# Substitutions in a nanobody directed at a phosphoribulokinase/uridine kinase domain

The surface covered by the nanobody is a patch of helices, strands and loops on a phosphoribulokinase/uridine kinase domain-containing protein from leotiomyceta. All structures and outcomes here reflect a computational model's view of the interface, and none is a laboratory measurement.

Target sequence: MFSSLSPPKARFDSSRSSSPQESKRIVVGIAGVPGSGKTTLASLTAARVNELYLESHRDEDPVAVAVPMDGFHYTREHLAGMANAAEAIHRRGAAFTFDAEGFRRLIESLTAPESKTVTAPSFDHATKDPVADAITIPPSTRIVLVEGNYCALDKPVWRDAAALLTERWFIDTPPSLAHQRLATRHLASGIVATAEEGWARATGPDDLNAQEIRACRLPCDEVLLIT

Starting nanobody sequence: QVQLVESGGGLVQAGGSLRLSCAASGRTAIIYAMGWFRQAPGKERESVAAIDWKSGNTHYADSVKGRFTISRDNSKNTVYLQMNSLKPEDTAVYYCAAAASLSITDEDAYAYWGQGTQVTVSS

The predicted pose of the binder on its target:
């Protein structure tokens, strides 16, 4: 039975999450390999939490939001300026092509004892670059589902961010399913022109990222088997 | 539980205009963004336009920039897509979608979907 769609009890305690000034937020990191379904899980979970919360708090703001890590991609201009630019451009999506310090600062801000408005970058899928301060998370948001490949990565800076999370969830997706989903996405997004190119990228550079994610995974509170 | 109902589709001559509407009902307070997607026969569904409720920031696919405008009436929980200078390539089923995520161009961030409305542009 798939138990990963049930929110943790602490995250559904709306009486505790509705006091924005006096308690720290619940911040859940949802990690997994590229193509594992992190974004969908985060979005559906946030939607379900808000549905339950607003049943008894009808005229209030939603308390949960899903926030992607993809806004922390370094810009293409930044990658081109790196000492290893050719590798960085080829390997875009690998952990070293993200602003890990920026991500750590986001998690610190979200988990601060006194909640304030927090901003985060978004990723513009048309331009393939991040947009600074495009996401605003008000103090009334008490539950944040941060999703990204590296939310549970045991590497410098990434592990510091992961240590601040309330919980870490990992989506354990069969490699063949992850490759298929990712190849389809590459074609749909225009990163590649053909299905064969999408498959090659999913099983090449993206798979190197998947290997690192699995090999360097921190302990997670939930491991969600997707079939 | 959010229901989305599209309207305004139909047949139009190339160069013409249509205005799509999407009415959201149910627990609409959970919506952070709404967008329009389209799917032509045999093609993958693609993002057309999206709007962030709080910031008002909009996004458009390159193929529709300057021709399409997304807008919202918060008092009616309705989003609109004004489509001008229509081309045969715009022929598709257009879907309204609503997100509980702040990544407004990613289809996977959209938790609620309408039934779709057909737009056909004749040459």
């Amino acid at each position: 039975m798939f138990s990963s769609l049930s929110p943790p009890k602490a995250r559904f305690d709306s009486s505790r999450s509705s006091s924005p000034q006096e308690s720290k937020r619940i911040v859940v990191g949802i990690a997994g390999v590229p193509g594992s379904g992190k974004t969908t899980l985060a979005s559906l979970t946030a939607a379900r939490v808000n549905e339950l919360y607003l049943e008894s708090h009808r005229d209030e703001d939603p308390v949960a939001v899903a926030v992607p890590m993809d806004g922390f991609h370094y810009t293409r201009e930044h990658l081109a300026g790196m000492a290893n630019a050719a590798e960085a451009i080829h390997r875009r999506g690998a952990a070293f092509t993200f602003d890990a310090e920026g991500f750590r600062r986001l998690i610190e801000s979200l988990t601060a004892p006194e909640s304030k408005t927090v901003t985060a970058p978004s990723f513009d899928h048309a331009t393939k670059d991040p947009v600074a301060d495009a996401i605003t998370i008000p103090p009334s948001t008490r539950i944040v589902l941060v999703e990204g490949n590296y939310c549970a990565l045991d590497k410098p800076v990434w592990r510091d961010a992961a240590a601040l999370l309330t919980e870490r969830w990992f989506i354990d997706t069969p490699p063949s399913l992850a490759h298929q989903r990712l190849a389809t996405r590459h074609l749909a997004s225009g990163i590649v022109a053909t299905a064969e190119e999408g498959w090659a990228r999913a099983t090449g550079p993206d798979d190197l990222n998947a290997q690192e994610i699995r090999a360097c995974r921190l302990p997670c509170d939930e491991v969600l088997l997707i079939t | 539980q959010v229901q989305l109902v599209e309207s305004g589709g139909g047949l139009v001559q190339a160069g013409g205009s249509l205005r799509l509407s999407c009415a959201a009902s149910g627990r609409t307070a959970i919506i952070y963004a709404m967008g329009w997607f389209r799917q032509a026969p045999g093609k993958e569904r693609e993002s057309v336009a999206a709007i962030d409720w709080k910031s008002g920031n909009t996004h458009y696919a390159d193929s529709v920039k300057g021709r399409f405008t997304i807008s919202r009436d918060n008092s009616k929980n309705t989003v609109y897509l004004q489509m001008n200078s229509l081309k045969p390539e715009d022929t598709a089923v257009y879907y309204c979608a609503a997100a509980a995520s702040l990544s407004i161009t990613d289809e996977d961030a959209y938790a609620y979907w309408g039934q779709g409305t057909q737009v056909t542009v004749s040459s």

Numbering is sequential along each chain, with no antibody scheme applied. Every substitution is in the nanobody, and each variant is compared with the template, the best design up to that point.

## A100P and S103N

Both substitutions lie in CDR3. The starting design has no reliable placement on the target, so A100 and S103 have no assignable contacts. Given A100P and S103N, the variant is expected to surpass the starting design in binding, and it becomes the template.

The nanobody now adopts a defined pose, with P100 against target S43 and A47 and N103 against target P68. This comparison alone cannot apportion the gain between them.

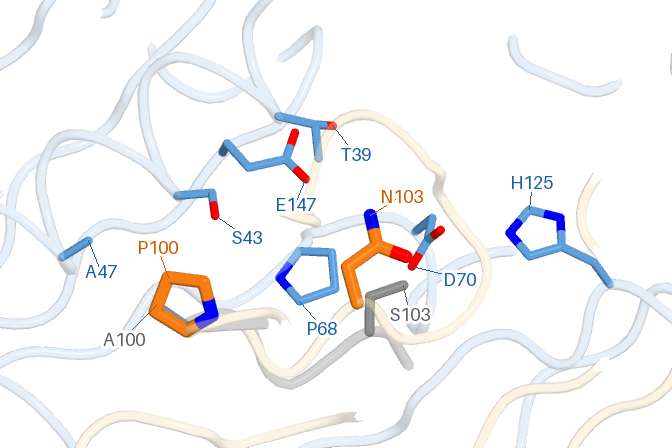
A100P and S103N near target S43, A47, P68 and E147, with old side chains in gray, new ones in orange and target residues in blue. In every panel, a dashed line is a polar contact in that particular model; the description keeps to bonds found in a majority of the models.

## P100T

Nanobody P100 rests on the target helix bearing S43 and A47. For P100T, predicted binding is much lower, and the template stands. The model can no longer place the nanobody with confidence. Threonine branches close to the backbone and may fit poorly against this helix.

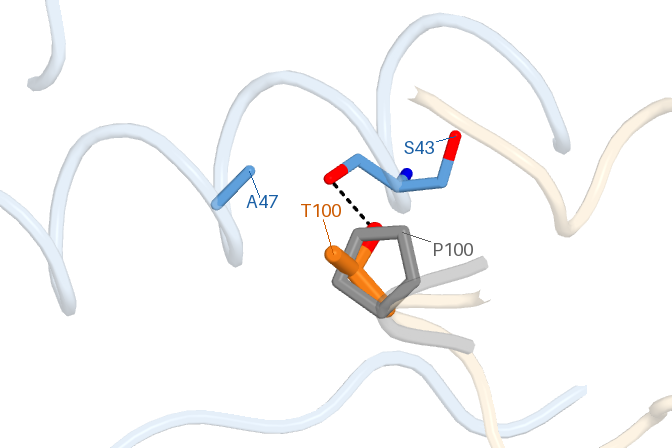
P100T beside target S43 and A47.

## N103R

Nanobody N103 lies against target P68. With N103R, predicted affinity decreases sharply, and the substitution is dropped. No reliable pose remains, possibly because the long, charged arginine needs more room than the site offers.

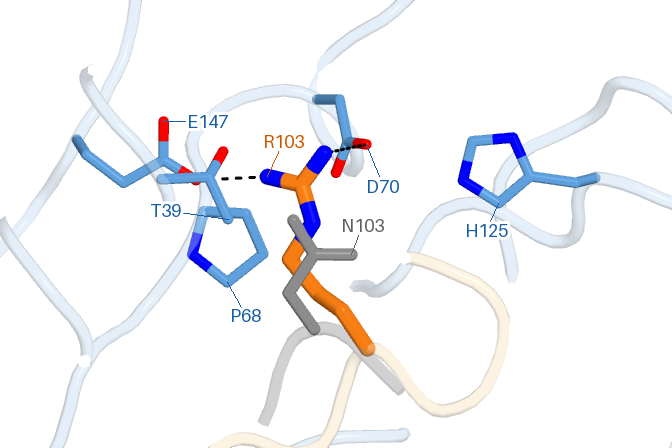
N103R near target P68, D70 and E147.

## P100A

This substitution restores the original alanine where proline touches target S43 and A47. The computed effect of P100A on binding is favorable, and the variant becomes the template.

A100 packs against target A46 and A47 and forms a backbone-to-backbone hydrogen bond with target A66. Elsewhere, nanobody H59 gains contact with target D124. Alanine is small and, unlike proline, has a backbone NH and some flexibility, which may ease the pairing. The template now differs from the start only by S103N, so that substitution suffices for the predicted gain.

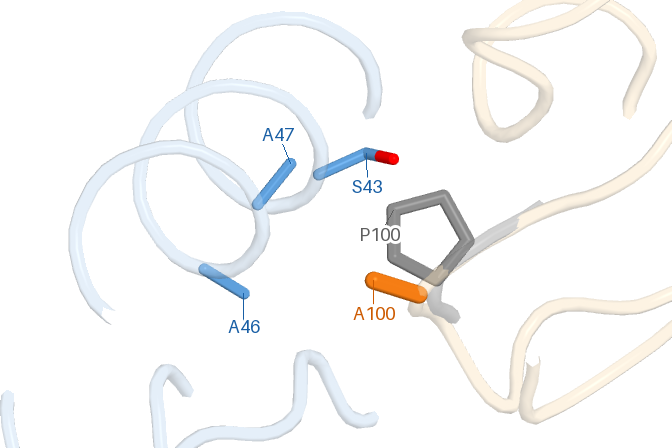
P100A beside target S43, A46 and A47.

## R27H, N103L and A109T

In the template, CDR1 residue R27 hydrogen-bonds to the backbone of target E51. In CDR3, N103 touches target P68 and hydrogen-bonds to target E147, while the A109 backbone bonds to target S43. Given R27H, N103L and A109T, the variant is expected to fall far short of the template, which is retained.

The pose becomes uncertain. Leucine cannot reproduce the bond to E147, and histidine has less reach than arginine, but no single substitution can be blamed.

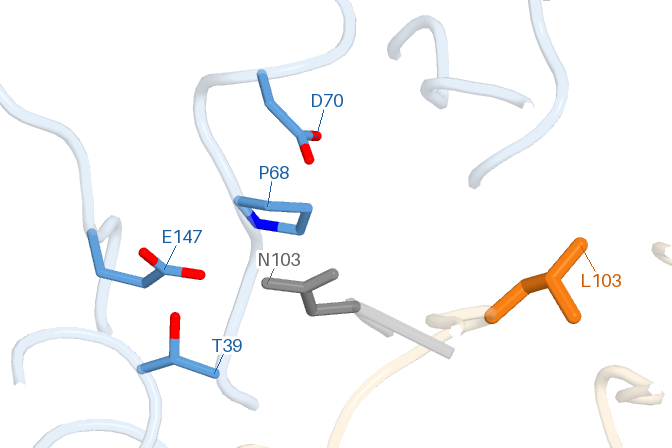
N103L near target P68, D70 and E147, with the variant laid onto the earlier design's pose.

## L102R

CDR3 residue L102 packs against target V65 and I135, and its backbone pairs with that of target A66. For L102R, modelled binding is far lower, so leucine stays. No dependable pose is found. The likely cause is a charge introduced between nonpolar side chains that suit leucine.

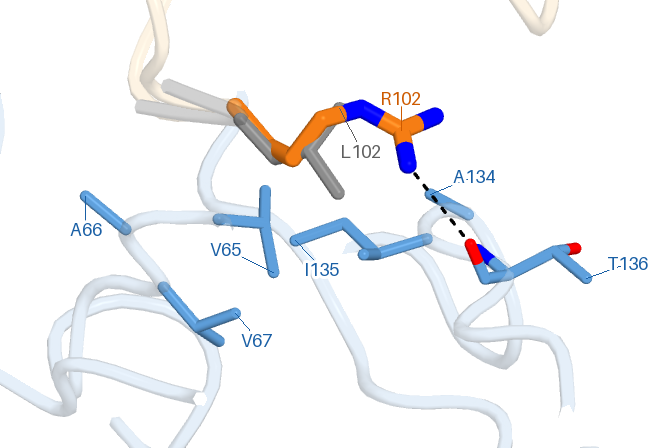
L102R near target V65, A66, V67 and I135.

## N103M

Nanobody N103 contacts target P68 and bonds to E147. In the event of N103M, predicted affinity falls steeply, and the template is unchanged. The nanobody loses its defined placement. Methionine is longer than asparagine and has no side-chain donor for E147, either of which could matter.

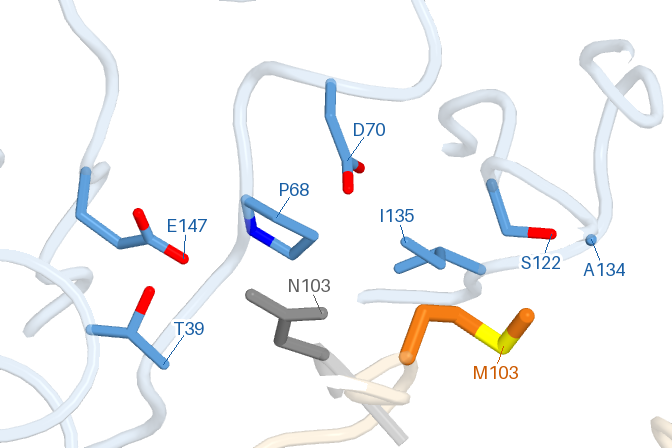
N103M near target P68, I135 and E147, with the variant superimposed on the earlier design's pose.

## I30F, S101V and N103R

CDR1 residue I30 touches target N50, CDR3 residue S101 touches target A66, and N103 engages target P68 and E147. The predicted effect of I30F, S101V and N103R together is strongly unfavorable, and none is kept.

The model settles on no pose. N103R alone has the same effect on an earlier template, so this variant says little about the other substitutions.

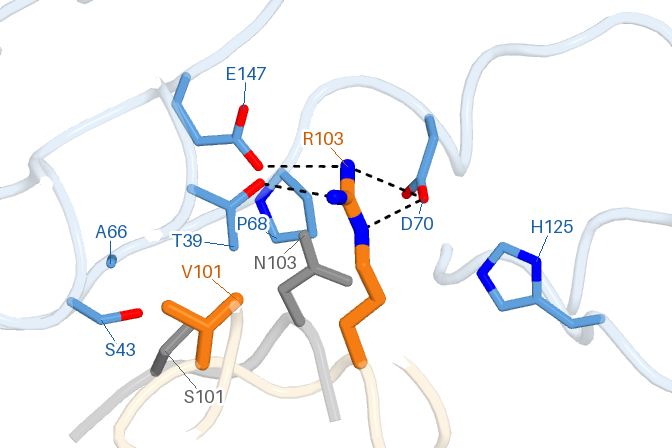
N103R and S101V near target S43, A66, P68 and E147.

## S101N

Nanobody S101 sits against target A66, between the residues that pair with that strand. Given S101N, the variant is expected to bind far less well than the template, and serine is retained. No trustworthy pose emerges. A larger side chain may keep CDR3 from approaching the strand closely.

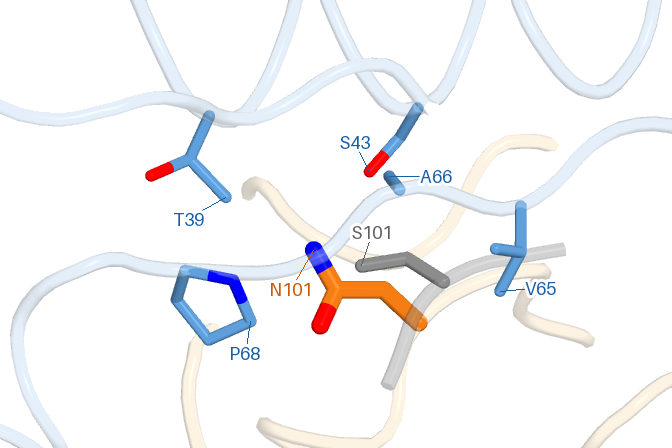
S101N near target S43, A66 and P68.

## Y32W

CDR1 residue Y32 packs against target P62 and V65. For Y32W, predicted binding is higher, and the variant becomes the template.

W32 keeps those contacts, reaches target P138 and hydrogen-bonds to the backbone of target A64. The broader indole ring probably covers this nonpolar patch better, while its NH can serve a backbone carbonyl.

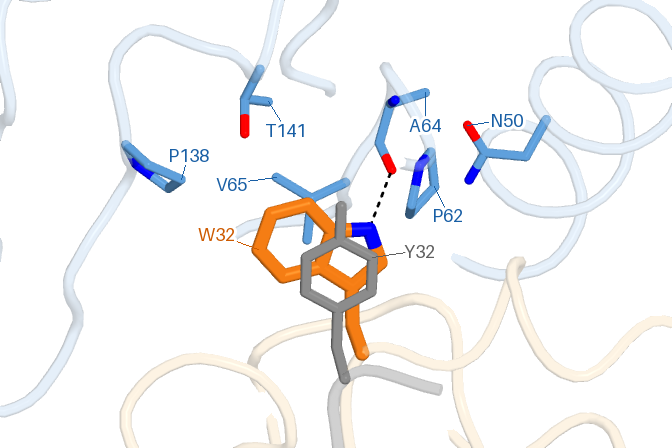
Y32W among target P62, A64, V65 and P138.

## D106Y

CDR3 residue D106 only grazes target T39. With D106Y, affinity is predicted to decrease, so aspartate stays.

Y106 packs against T39 and hydrogen-bonds to target R185, and these added contacts do not explain the decline. Removing a negative charge near R185 is one possible cost.

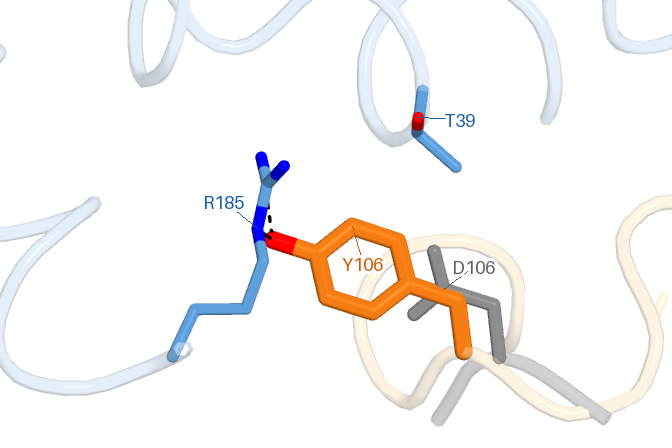
D106Y beside target T39 and R185.

## N103S

This substitution returns the original serine to the position where asparagine touches target P68 and bonds to E147. The computed effect of N103S on binding is unfavorable, and asparagine is retained.

The pose survives and S103 still touches P68, but the E147 bond disappears. Nanobody D62 also loses contact with target A126, as does nanobody S101 with target A66. Serine appears small enough to fit but too short to reach E147.

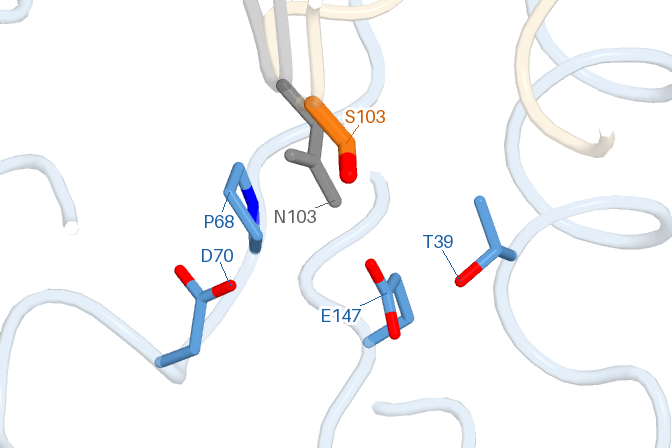
N103S near target P68 and E147.

## N103V

The template again offers N103 to target P68 and E147. Given N103V, the variant is expected to fall well short of the template, and it is set aside. Its placement is unresolved. Valine is compact but branched and nonpolar, which suggests that the site selects for shape and polarity as well as size.

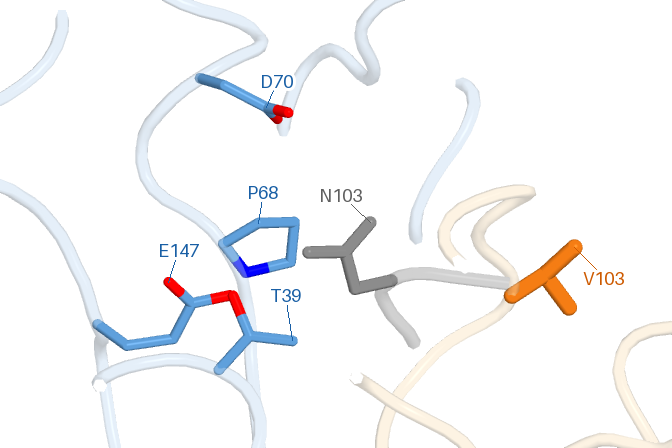
N103V near target P68, D70 and E147, with the variant laid onto the earlier design's pose.

## A99S, T105S and A111I

These CDR3 residues make only marginal contact: A99 with target S43, T105 with target F123 and H125, and A111 with target L44. For A99S, T105S and A111I together, predicted binding is much higher, and the variant becomes the template.

S99 hydrogen-bonds to target S43, I111 packs against target S43 and L44, and S105 remains peripheral. The nanobody A100 backbone gains a bond to S43, and nanobody S101 gains one to the backbone of target A66, while nanobody D62 loses contact with target A126. A closer fit around the helix plausibly explains the gain, although the individual contributions are not separated.

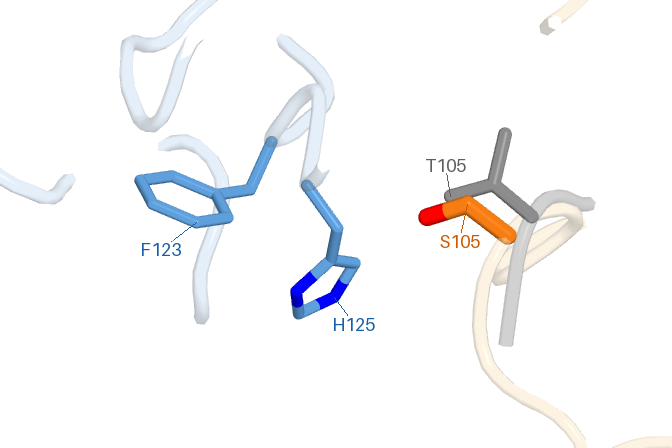
T105S beside target F123 and H125.

## S105T

Nanobody S105 makes slight contact with target F123 and H125. With S105T, predicted affinity stays about the same, and the template keeps serine.

T105 hydrogen-bonds to H125 and to the F123 backbone without evident benefit. Because this reversion is neutral, the preceding gain probably comes from A99S, A111I or both.

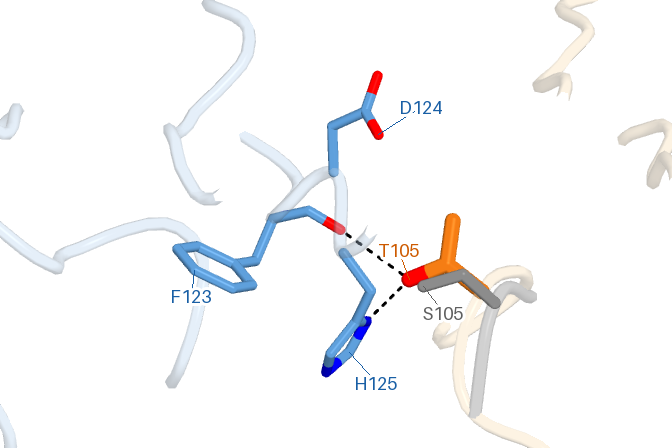
S105T beside target F123, D124 and H125.

## The resulting design

The best design carries Y32W, A99S, S103N, T105S and A111I. It has a confidently modelled interface and is predicted to bind far better than the start.

Final nanobody sequence: QVQLVESGGGLVQAGGSLRLSCAASGRTAIIWAMGWFRQAPGKERESVAAIDWKSGNTHYADSVKGRFTISRDNSKNTVYLQMNSLKPEDTAVYYCAASASLNISDEDAYIYWGQGTQVTVSS

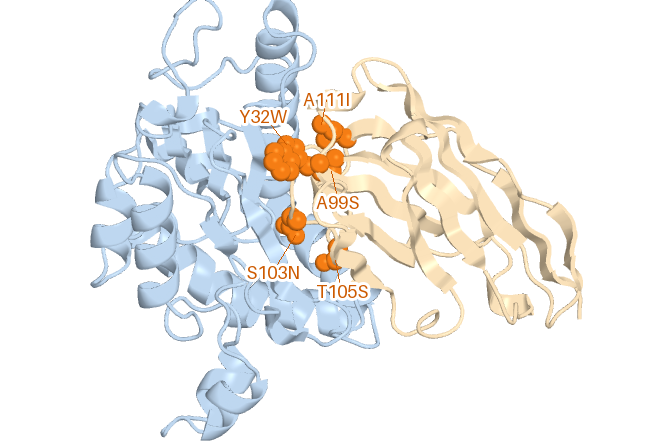
The whole final complex, with the target in pale blue, the nanobody in pale orange and side chains that differ from the start as orange spheres.

## What the target wants from a binder

The predictions favor a CDR3 that pairs its backbone with target A66 and fits closely against the helix bearing target S43. The preferred nanobody side chains are alanine at 100, small serine at 101, nonpolar leucine at 102 against target V65 and I135, and asparagine at 103, which reaches target E147. Serine at 99 and isoleucine at 111 are favored as a pair, and position 105 accepts serine or threonine. In CDR1, tryptophan at 32 suits the patch around target P62, V65 and P138.

The modelled interface also includes a salt bridge from nanobody D108 to target R185 and CDR2 hydrogen bonds from N57 and H59 to target A134 and D124, none tested by substitution.

The predictions disfavor threonine or proline in place of A100, added bulk at 101, arginine at 102 and tyrosine at 106. At 103, long or nonpolar side chains fare worst, and serine also falls short. Additional contacts alone do not ensure better predicted binding.